Engineer: A loop proline beside a leucine and a cysteine marks this site on thioredoxin, the target of a 73-residue minibinder.

Target sequence: MLYTNLNHIESAEEYARILNENENVTIICGRMGPLCIPVYRIAEELEQKYSHVKIYDMEYDNPESYFFHALPEVQNLMEIPFTIYYKNGEVVKATAGLQTKNQIIAILDKEFAAPVNA

Starting binder: QEYYYYFSESFYDRLDEAIAEVDDEDVTDDEAAERALRRLYDAIDEALRADGYEPAYDENGILYSEFYGLPLQ

Predicted structure:
Amino acid sequence: MLYTNLNHIESAEEYARILNENENVTIICGRMGPLCIPVYRIAEELEQKYSHVKIYDMEYDNPESYFFHALPEVQNLMEIPFTIYYKNGEVVKATAGLQTKNQIIAILDKEFAAPVNA
Amino acid sequence: QEYYYYFSESFYDRLDEAIAEVDDEDVTDDEAAERALRRLYDAIDEALRADGYEPAYDENGILYSEFYGLPLQ
């Protein structure tokens, strides 16, 4: 389990349920390293502002994350964290490594409906 | 106990400050976005050093967490 204030995914069953139950999902797969922590901190802030988006993390080394690592969108990525954006259970964007807050915001606004007067 | 990555509250405060100060209002401008990301990397470097770590970078200038025993993959 990652040491963050985000909601955690700890099993393949949870992963599947979350994607089935929610339209807009962002999952950050990583470790407690210095390049992952800023992305978790940004996500913690943005979670409060993007109520229409469910944001979770998942431990990179969790043996039940095999399906996540098998995604074609991440096969060639060489940096963690992986930040994967799902709309209606389908990957619509994947990034690797460190990002700024405005870079993540741009993806959320583009791929998910932006909040009116947010 | 080097099994766990420990970062001080000062480390997190520095990160939060850097995240808030990195101004990338035009994410469609690749140079501005790259400049903002470099500033965030620099802040992480500074925060690591303040906590007594010595950051390392790979041949592409990407922060390599070898110092913590983790490959960046």
């Amino acid at each position: 389990m990652l040491y963050t204030n985000l909601n955690h995914i700890e099993s393949a069953e949870e992963y599947a349920r979350i994607l089935n139950e929610n339209e807009n999902v962002t999952i950050i797969c990583g470790r407690m390293g210095p390049l992952c922590i800023p992305v978790y901190r940004i996500a913690e802030e943005l979670e409060q502002k993007y109520s229409h988006v469910k944001i979770y993390d998942m431990e990179y080394d969790n043996p039940e994350s095999y399906f996540f690592h098998a995604l074609p969108e991440v096969q060639n990525l060489m940096e963690i964290p992986f930040t994967i954006y799902y709309k209606n259970g389908e990957v619509v964007k994947a990034t690797a490594g460190l990002q700024t807050k405005n870079q993540i915001i741009a993806i959320l606004d583009k791929e998910f409906a932006a909040p009116v007067n947010a | 106990q080097e099994y766990y990555y420990y970062f001080s509250e000062s480390f997190y405060d520095r990160l939060d400050e850097a995240i808030a100060e990195v101004d990338d209002e035009d994410v469609t401008d690749d140079e501005a976005a790259e400049r903002a990301l470099r500033r965030l990397y620099d802040a992480i470097d500074e925060a690591l050093r303040a906590d007594g770590y010595e950051p390392a970078y790979d041949e592409n200038g990407i922060l390599y967490s070898e110092f913590y025993g983790l490959p960046l993959q």

Analyst: That is target Pro34, which forms a nonpolar surface with Leu35, Ile37, Pro38 and Leu98, covered by two binder helices and nearby loops. All structures and binding effects here are computed, not measured.

Engineer: What does Tyr5→Lys/Leu15→Asn/Val27→Ala/Gln73→Val do to the binder? Leu15 rests on target Ile37 and Pro38, and Val27 on target Asn102; the others make only glancing contact.

Analyst: It brings a large predicted loss, with no reliable pose. Polar asparagine on a nonpolar patch may contribute, though no mutation is isolated.

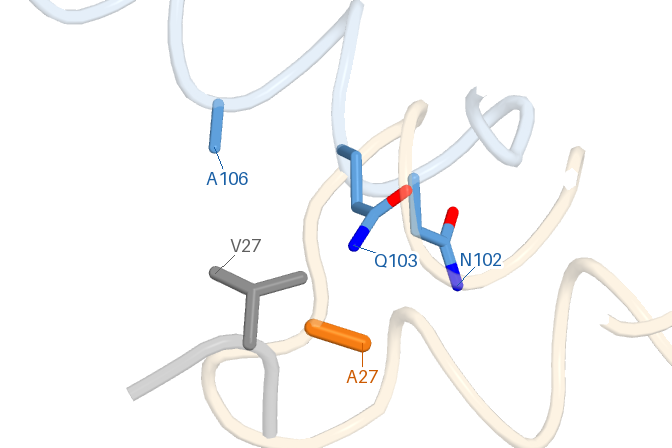
Val27→Ala overlaid near target Asn102, Gln103 and Ala106, with the old side chain gray, the new orange and target residues blue. The close-ups each come from a single predicted structure, whose polar contacts are dashed; the text follows the consensus of the predictions, so the two can differ.

Engineer: And Ile44→Val, trimming a second-helix contact with target Pro38 and Leu98?

Analyst: Computed binding is about level, so the start remains the incumbent. Valine meets target Pro34 instead, suggesting that a slightly smaller nonpolar group suffices.

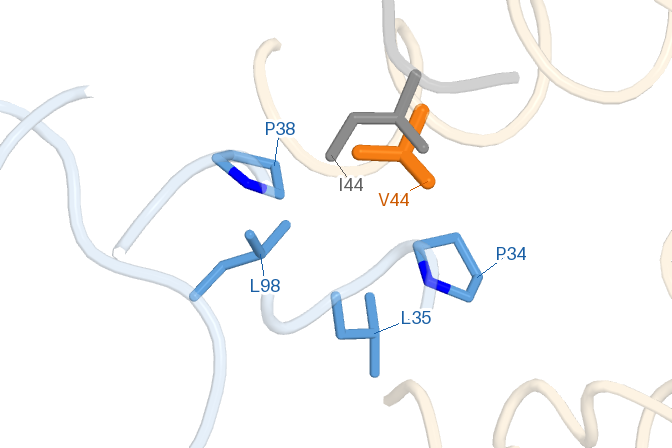
Ile44→Val with target Pro34, Leu35, Pro38 and Leu98.

Engineer: What about Leu72→Ile, in a loop position without steady target contact?

Analyst: The prediction hardly moves. Isoleucine finds no lasting partner either, probably explaining the indifference.

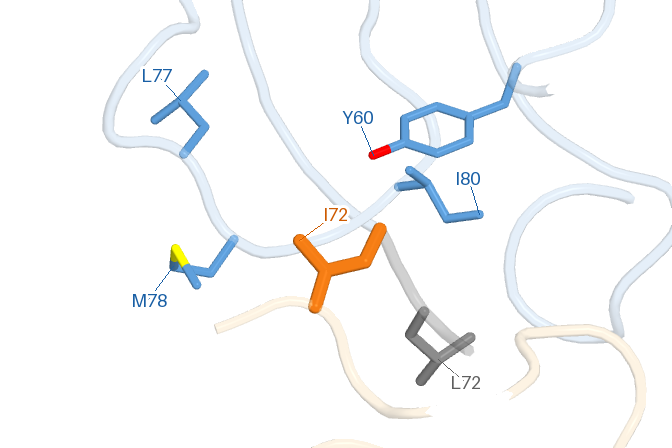
Leu72→Ile overlaid near target Tyr60, Leu77, Met78 and Ile80.

Engineer: Asp45→Asn removes a second-helix charge that also lacks a steady partner. Does it matter?

Analyst: The modelled interaction is essentially unchanged. Asparagine stays off the target too, so this charge seems dispensable.

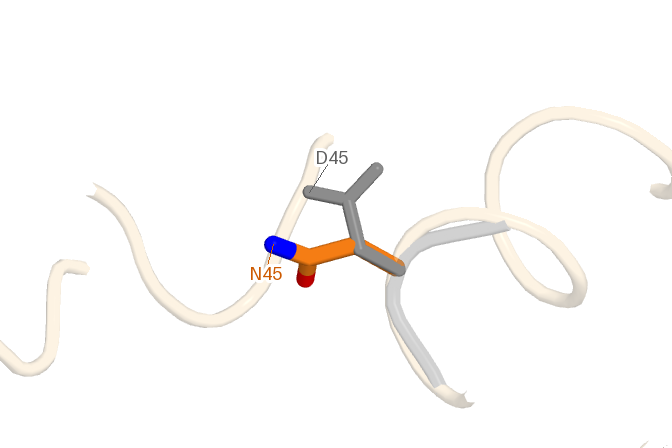
Asp45→Asn, with no target residue close enough to draw.

Engineer: Consider Tyr12→Arg/Leu15→Trp/Glu25→Gln/Leu40→Gly. Tyr12 covers target Ile37 and Arg41, Leu15 target Ile37 and Pro38, and Leu40 target Leu98 and Thr100. Glu25 grazes target Asn102.

Analyst: This variant comes out far behind in the prediction and cannot be placed confidently. Glycine removes a packing side chain and may loosen the helix, while arginine could repel target Arg41 and tryptophan could crowd the interface.

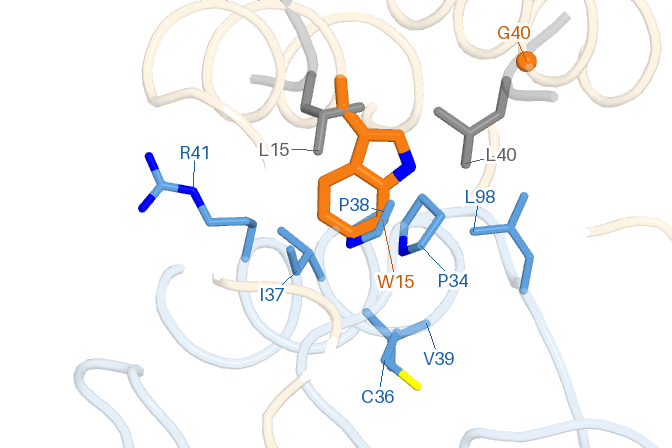
Leu15→Trp/Leu40→Gly overlaid near target Pro34, Ile37, Pro38 and Leu98.

Engineer: How about Val27→Tyr/Leu40→Thr/Leu70→Tyr/Gln73→Met? Val27 meets target Asn102, and Leu40 target Leu98 and Thr100; the other two brush target Arg31 and Ile80.

Analyst: Computed binding goes down sharply. Methionine gains target Leu35 and a backbone hydrogen bond to Ile80, but threonine loses target Thr100, and other helix contacts disappear. The tail's gains apparently cannot replace helix packing.

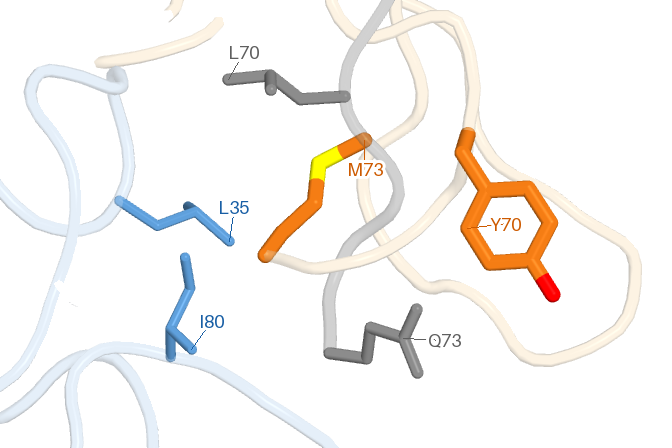
Gln73→Met/Leu70→Tyr overlaid near target Leu35 and Ile80.

Engineer: And Phe11→Tyr/Leu15→Arg/Ala36→Gly/Ile62→Val? The first two share target Ile37, with Leu15 also reaching Pro38. Ala36 skims target Thr100, and Ile62 meets target Glu79.

Analyst: The predicted loss is large, and no dependable pose emerges. Burying arginine's charge against nonpolar residues is a plausible cause, as is glycine within a helix.

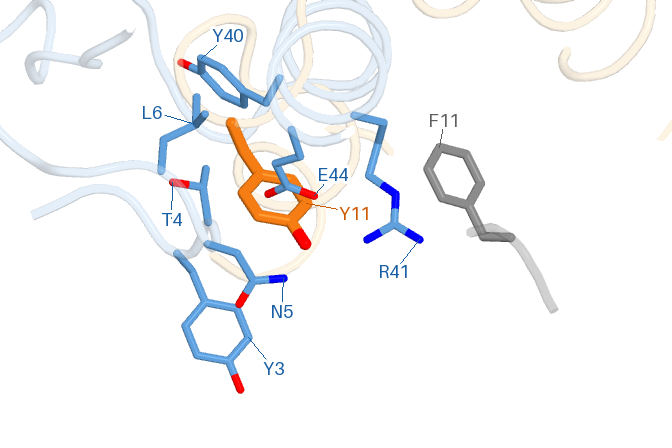
Phe11→Tyr overlaid near target Tyr3, Tyr40, Arg41 and Glu44.

Engineer: Take Ile19→Thr alone. This first-helix isoleucine spans target Pro38, Ile42 and Lys101.

Analyst: The modelled interaction gets weaker. Threonine retains only Ile42 of those three, probably being too short and polar to bridge the proline ring and lysine's hydrocarbon stem.

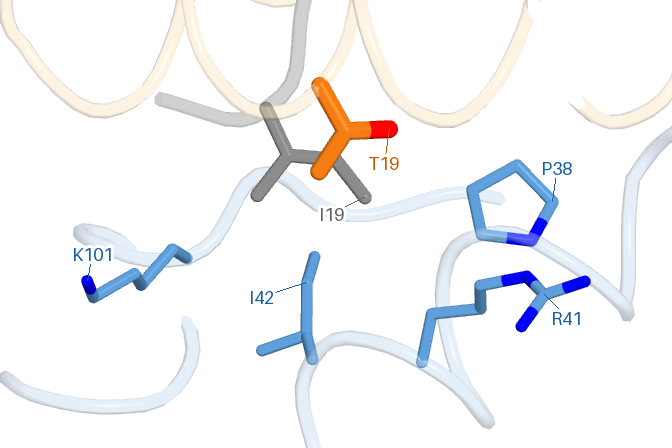
Ile19→Thr with target Pro38, Arg41, Ile42 and Lys101.

Engineer: What if it comes as Ile19→Thr/Leu48→Phe/Leu63→Val/Ser65→Ala? Leu48 touches target Pro34, Leu63 target Leu35, and Ser65 nothing steadily.

Analyst: That also falls behind in the prediction. The pose shifts, phenylalanine keeps target Pro34, valine loses Leu35 and threonine misses Lys101. The added mutations apparently fail to compensate for threonine.

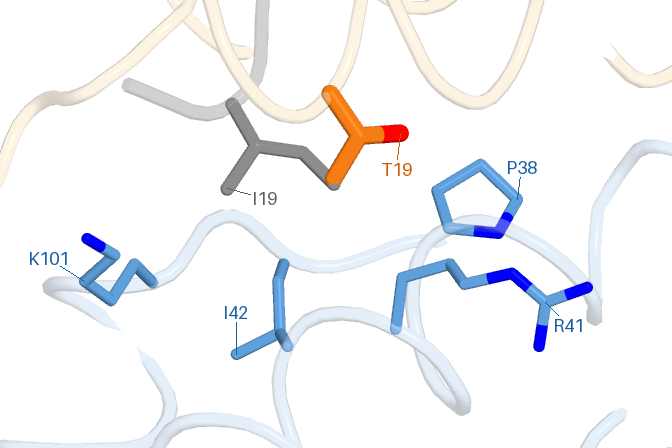
Ile19→Thr in the combined variant, with target Pro38, Arg41, Ile42 and Lys101.

Engineer: What happens with Tyr68→His, at a loop contact with target Pro34?

Analyst: Predicted binding holds about steady. Histidine has no stable contact, but binder Gln73 gains target Ile80 and a backbone hydrogen bond to Gly33, perhaps compensating. The start is still the incumbent.

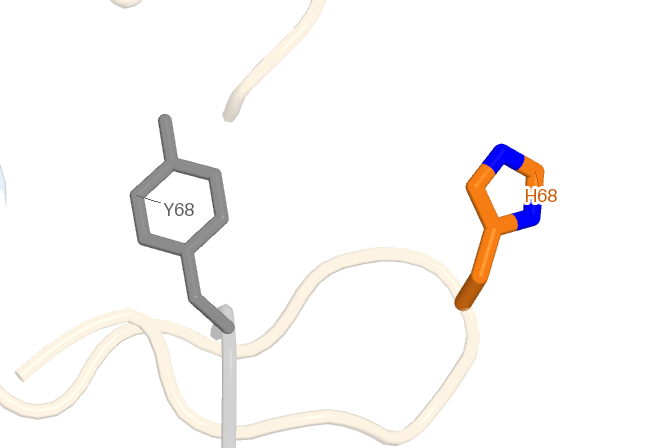
Tyr68→His overlaid, with no target residue near enough to draw.

Engineer: How does Asp24→Ala/Ala33→Ser/Phe67→Arg/Gly69→Pro fare? The first two graze target Asn102 and Gln103, respectively; the loop pair has no steady contact.

Analyst: It comes out ahead in the prediction and becomes the incumbent, carrying all four mutations forward. Serine hydrogen-bonds to target Gln103, and binder Tyr41 to target Glu79. Arginine lightly touches target Met78 and Glu79, and proline target Tyr60. New hydrogen bonds and a stiffer loop may help, but the credit cannot be divided.

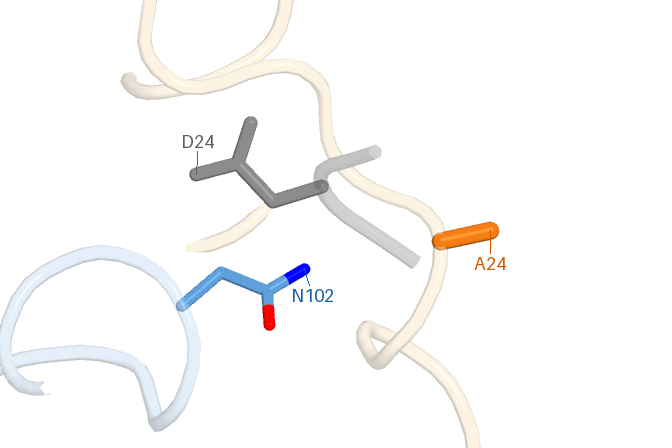
Asp24→Ala overlaid beside target Asn102.

Engineer: From there, what of Tyr12→Glu/Asp23→Gln/Leu37→Val/Leu70→Glu? Tyr12 covers target Ile37 and Arg41, and Asp23 forms a salt bridge with target Lys101. Leu37 lies along target Leu98 through Thr100, and Leu70 against target Arg31, Tyr60 and Ile80.

Analyst: The modelled interaction gets much weaker. Neither glutamate holds a contact, glutamine gives up the salt bridge, and valine loses target Thr100. Lost packing and charge pairing probably add up.

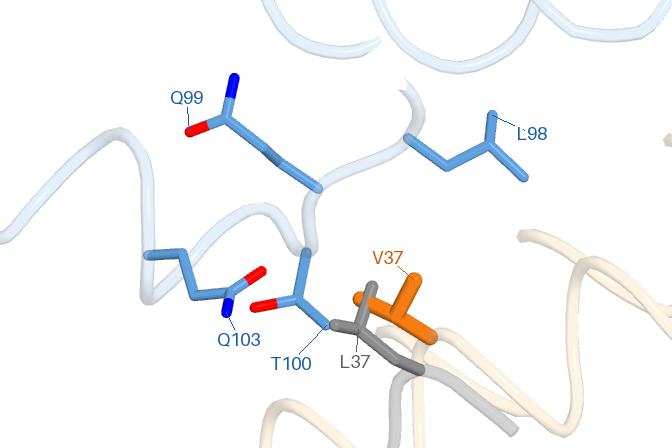
Leu37→Val with target Leu98, Gln99, Thr100 and Gln103.

Engineer: And Ile44→Trp? In the incumbent, this isoleucine sits among target Pro34, Leu35, Pro38 and Leu98.

Analyst: Computed binding drops steeply, leaving no trustworthy pose. Since valine is tolerated here, tryptophan's double ring is probably too bulky for the space.

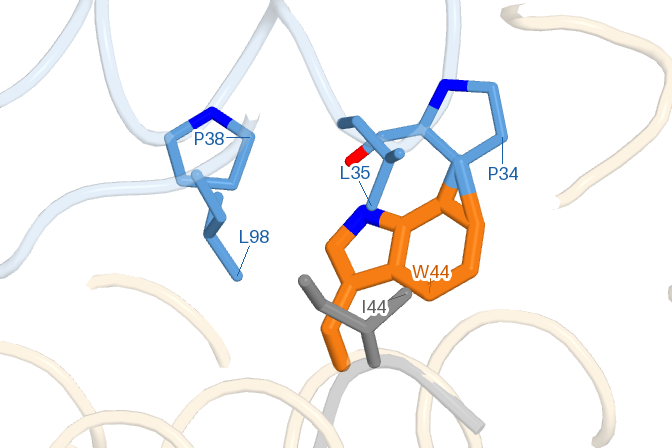
Ile44→Trp with target Pro34, Leu35, Pro38 and Leu98.

Engineer: What about Leu15→Val, shortening the first-helix contact with target Ile37 and Pro38?

Analyst: It gives a predicted gain and becomes the incumbent. Valine keeps only Pro38, while binder Asp23 and Tyr41 gain hydrogen bonds to the backbones of target Asn102 and Leu98. A compact nonpolar group may let the helices settle better. That fits the losses with asparagine, tryptophan and arginine here, although each comes with other mutations.

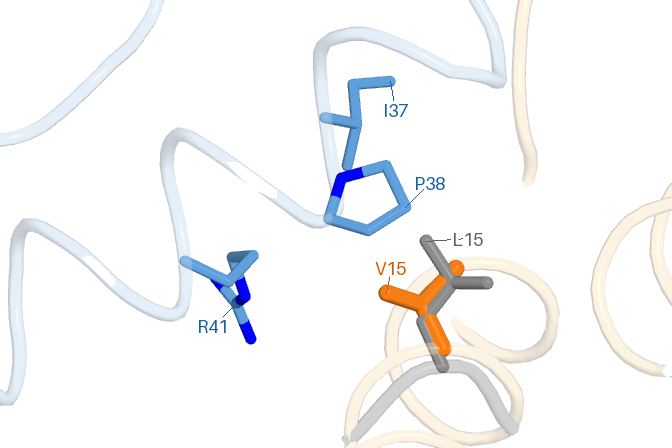
Leu15→Val with target Ile37, Pro38 and Arg41.

Engineer: Now consider Ile19→Met/Ala36→Leu/Leu40→Val/Leu70→Val. Ile19 spans target Pro38, Ile42 and Lys101, and Ala36 skims target Thr100. Leu40 covers target Leu98 and Thr100, and Leu70 meets target Tyr60.

Analyst: This lands far behind in the prediction. Methionine keeps only target Pro38, binder Val40 only target Leu98, and hydrogen bonds to target Asn102 and Gln103 disappear, although binder Val70 adds contacts. All four remain nonpolar, so shape seems to matter too.

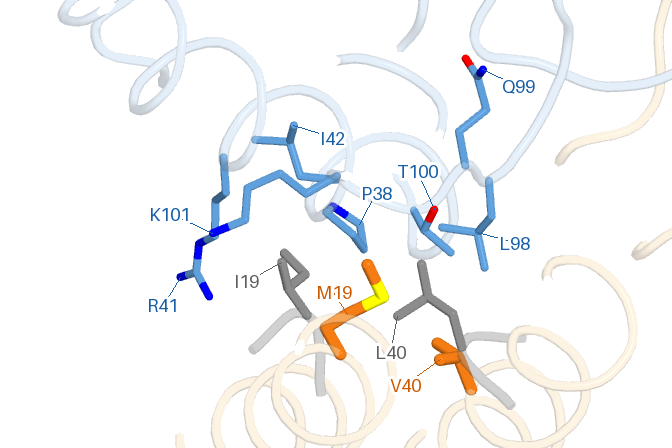
Ile19→Met/Leu40→Val with target Pro38, Ile42, Leu98, Thr100 and Lys101.

Engineer: And Asp23→Gln/Ile44→Thr/Glu66→Trp/Pro71→Gly? Asp23 bonds with target Lys101 and Asn102, and Ile44 touches target Pro34 and Pro38. Glu66 lies along target Gly33 through Leu35 and pairs backbones with Ile80. Pro71 makes only light contact.

Analyst: Computed binding goes down, and the pose moves. Threonine still meets both prolines and glutamine still hydrogen-bonds, but the salt bridge is gone, and tryptophan loses the pairing with target Ile80. Those missing links may explain the decline.

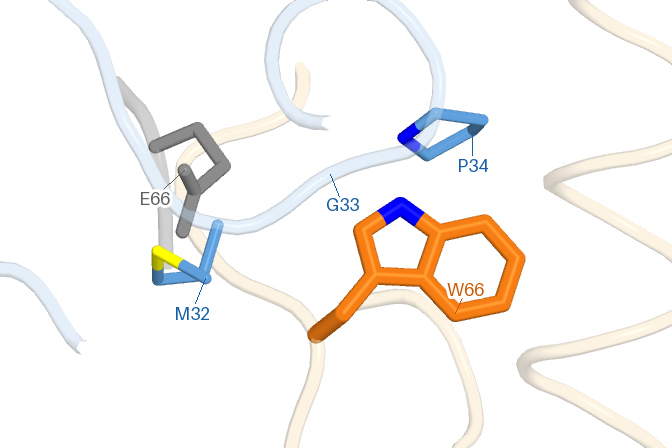
Glu66→Trp overlaid near target Met32, Gly33 and Pro34.

Engineer: How about Tyr5→Ser/Asp23→Phe/Ser65→Arg/Pro71→Ala? Tyr5 rests on target Pro34, Asp23 has those same polar bonds, and the other two only brush the target.

Analyst: The modelled interaction weakens. In a shifted pose, phenylalanine lies against target Lys101, Asn102 and Ile105, while the other three have no steady partners. Nonpolar contact seems a poor substitute for aspartate's bonds, though that mutation is not isolated.

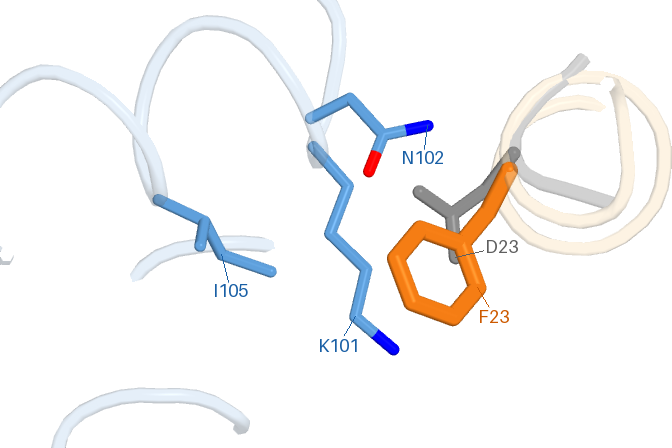
Asp23→Phe with target Lys101, Asn102 and Ile105.

Engineer: Which design is best overall?

Analyst: The one carrying Leu15→Val/Asp24→Ala/Ala33→Ser/Phe67→Arg/Gly69→Pro. It comes out far ahead of the start in the prediction, with a confidently modelled interface.

Final binder: QEYYYYFSESFYDRVDEAIAEVDAEDVTDDEASERALRRLYDAIDEALRADGYEPAYDENGILYSERYPLPLQ

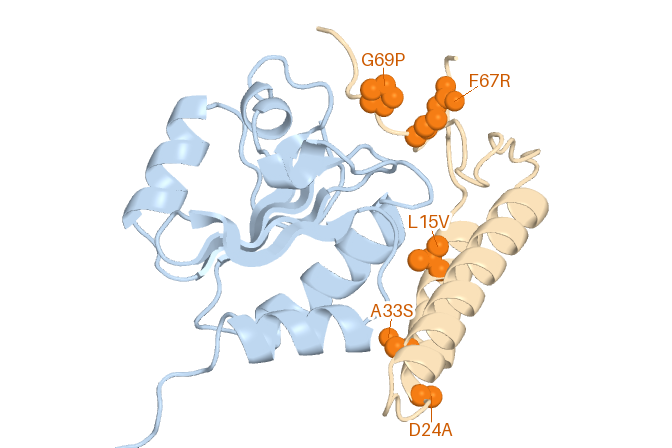
The final complex, with the target pale blue, the binder pale orange and side chains that differ from the start as orange spheres.

Engineer: So what does this target want from a binder?

Analyst: The predictions favor closely fitted nonpolar side chains at the center: binder Val15, Ile19 and Ile44 around target Pro38, and binder Leu37 and Leu40 over target Leu98 and Thr100. Binder aromatics at positions 7, 11 and 12 cover target Ile37, the first two also reaching Pro34.

Around that center they favor polar partners: binder Asp23 for target Lys101 and Asn102, binder Ser33 for target Gln103, and binder Tyr41 for target Glu79. The model also pairs binder Asp16 with target Arg41, and the backbone of binder loop positions 66, 68 and 70 with target Ile80, Met78 and Tyr60, though no variant isolates these bonds.

The clearest things to avoid are tryptophan's bulk at binder position 44 and a short polar residue at 19. With less certainty, because the mutations come in groups, the predictions also disfavor polar or bulky residues at 15, shortening the leucines at 37 and 40, and removing the charge at 23.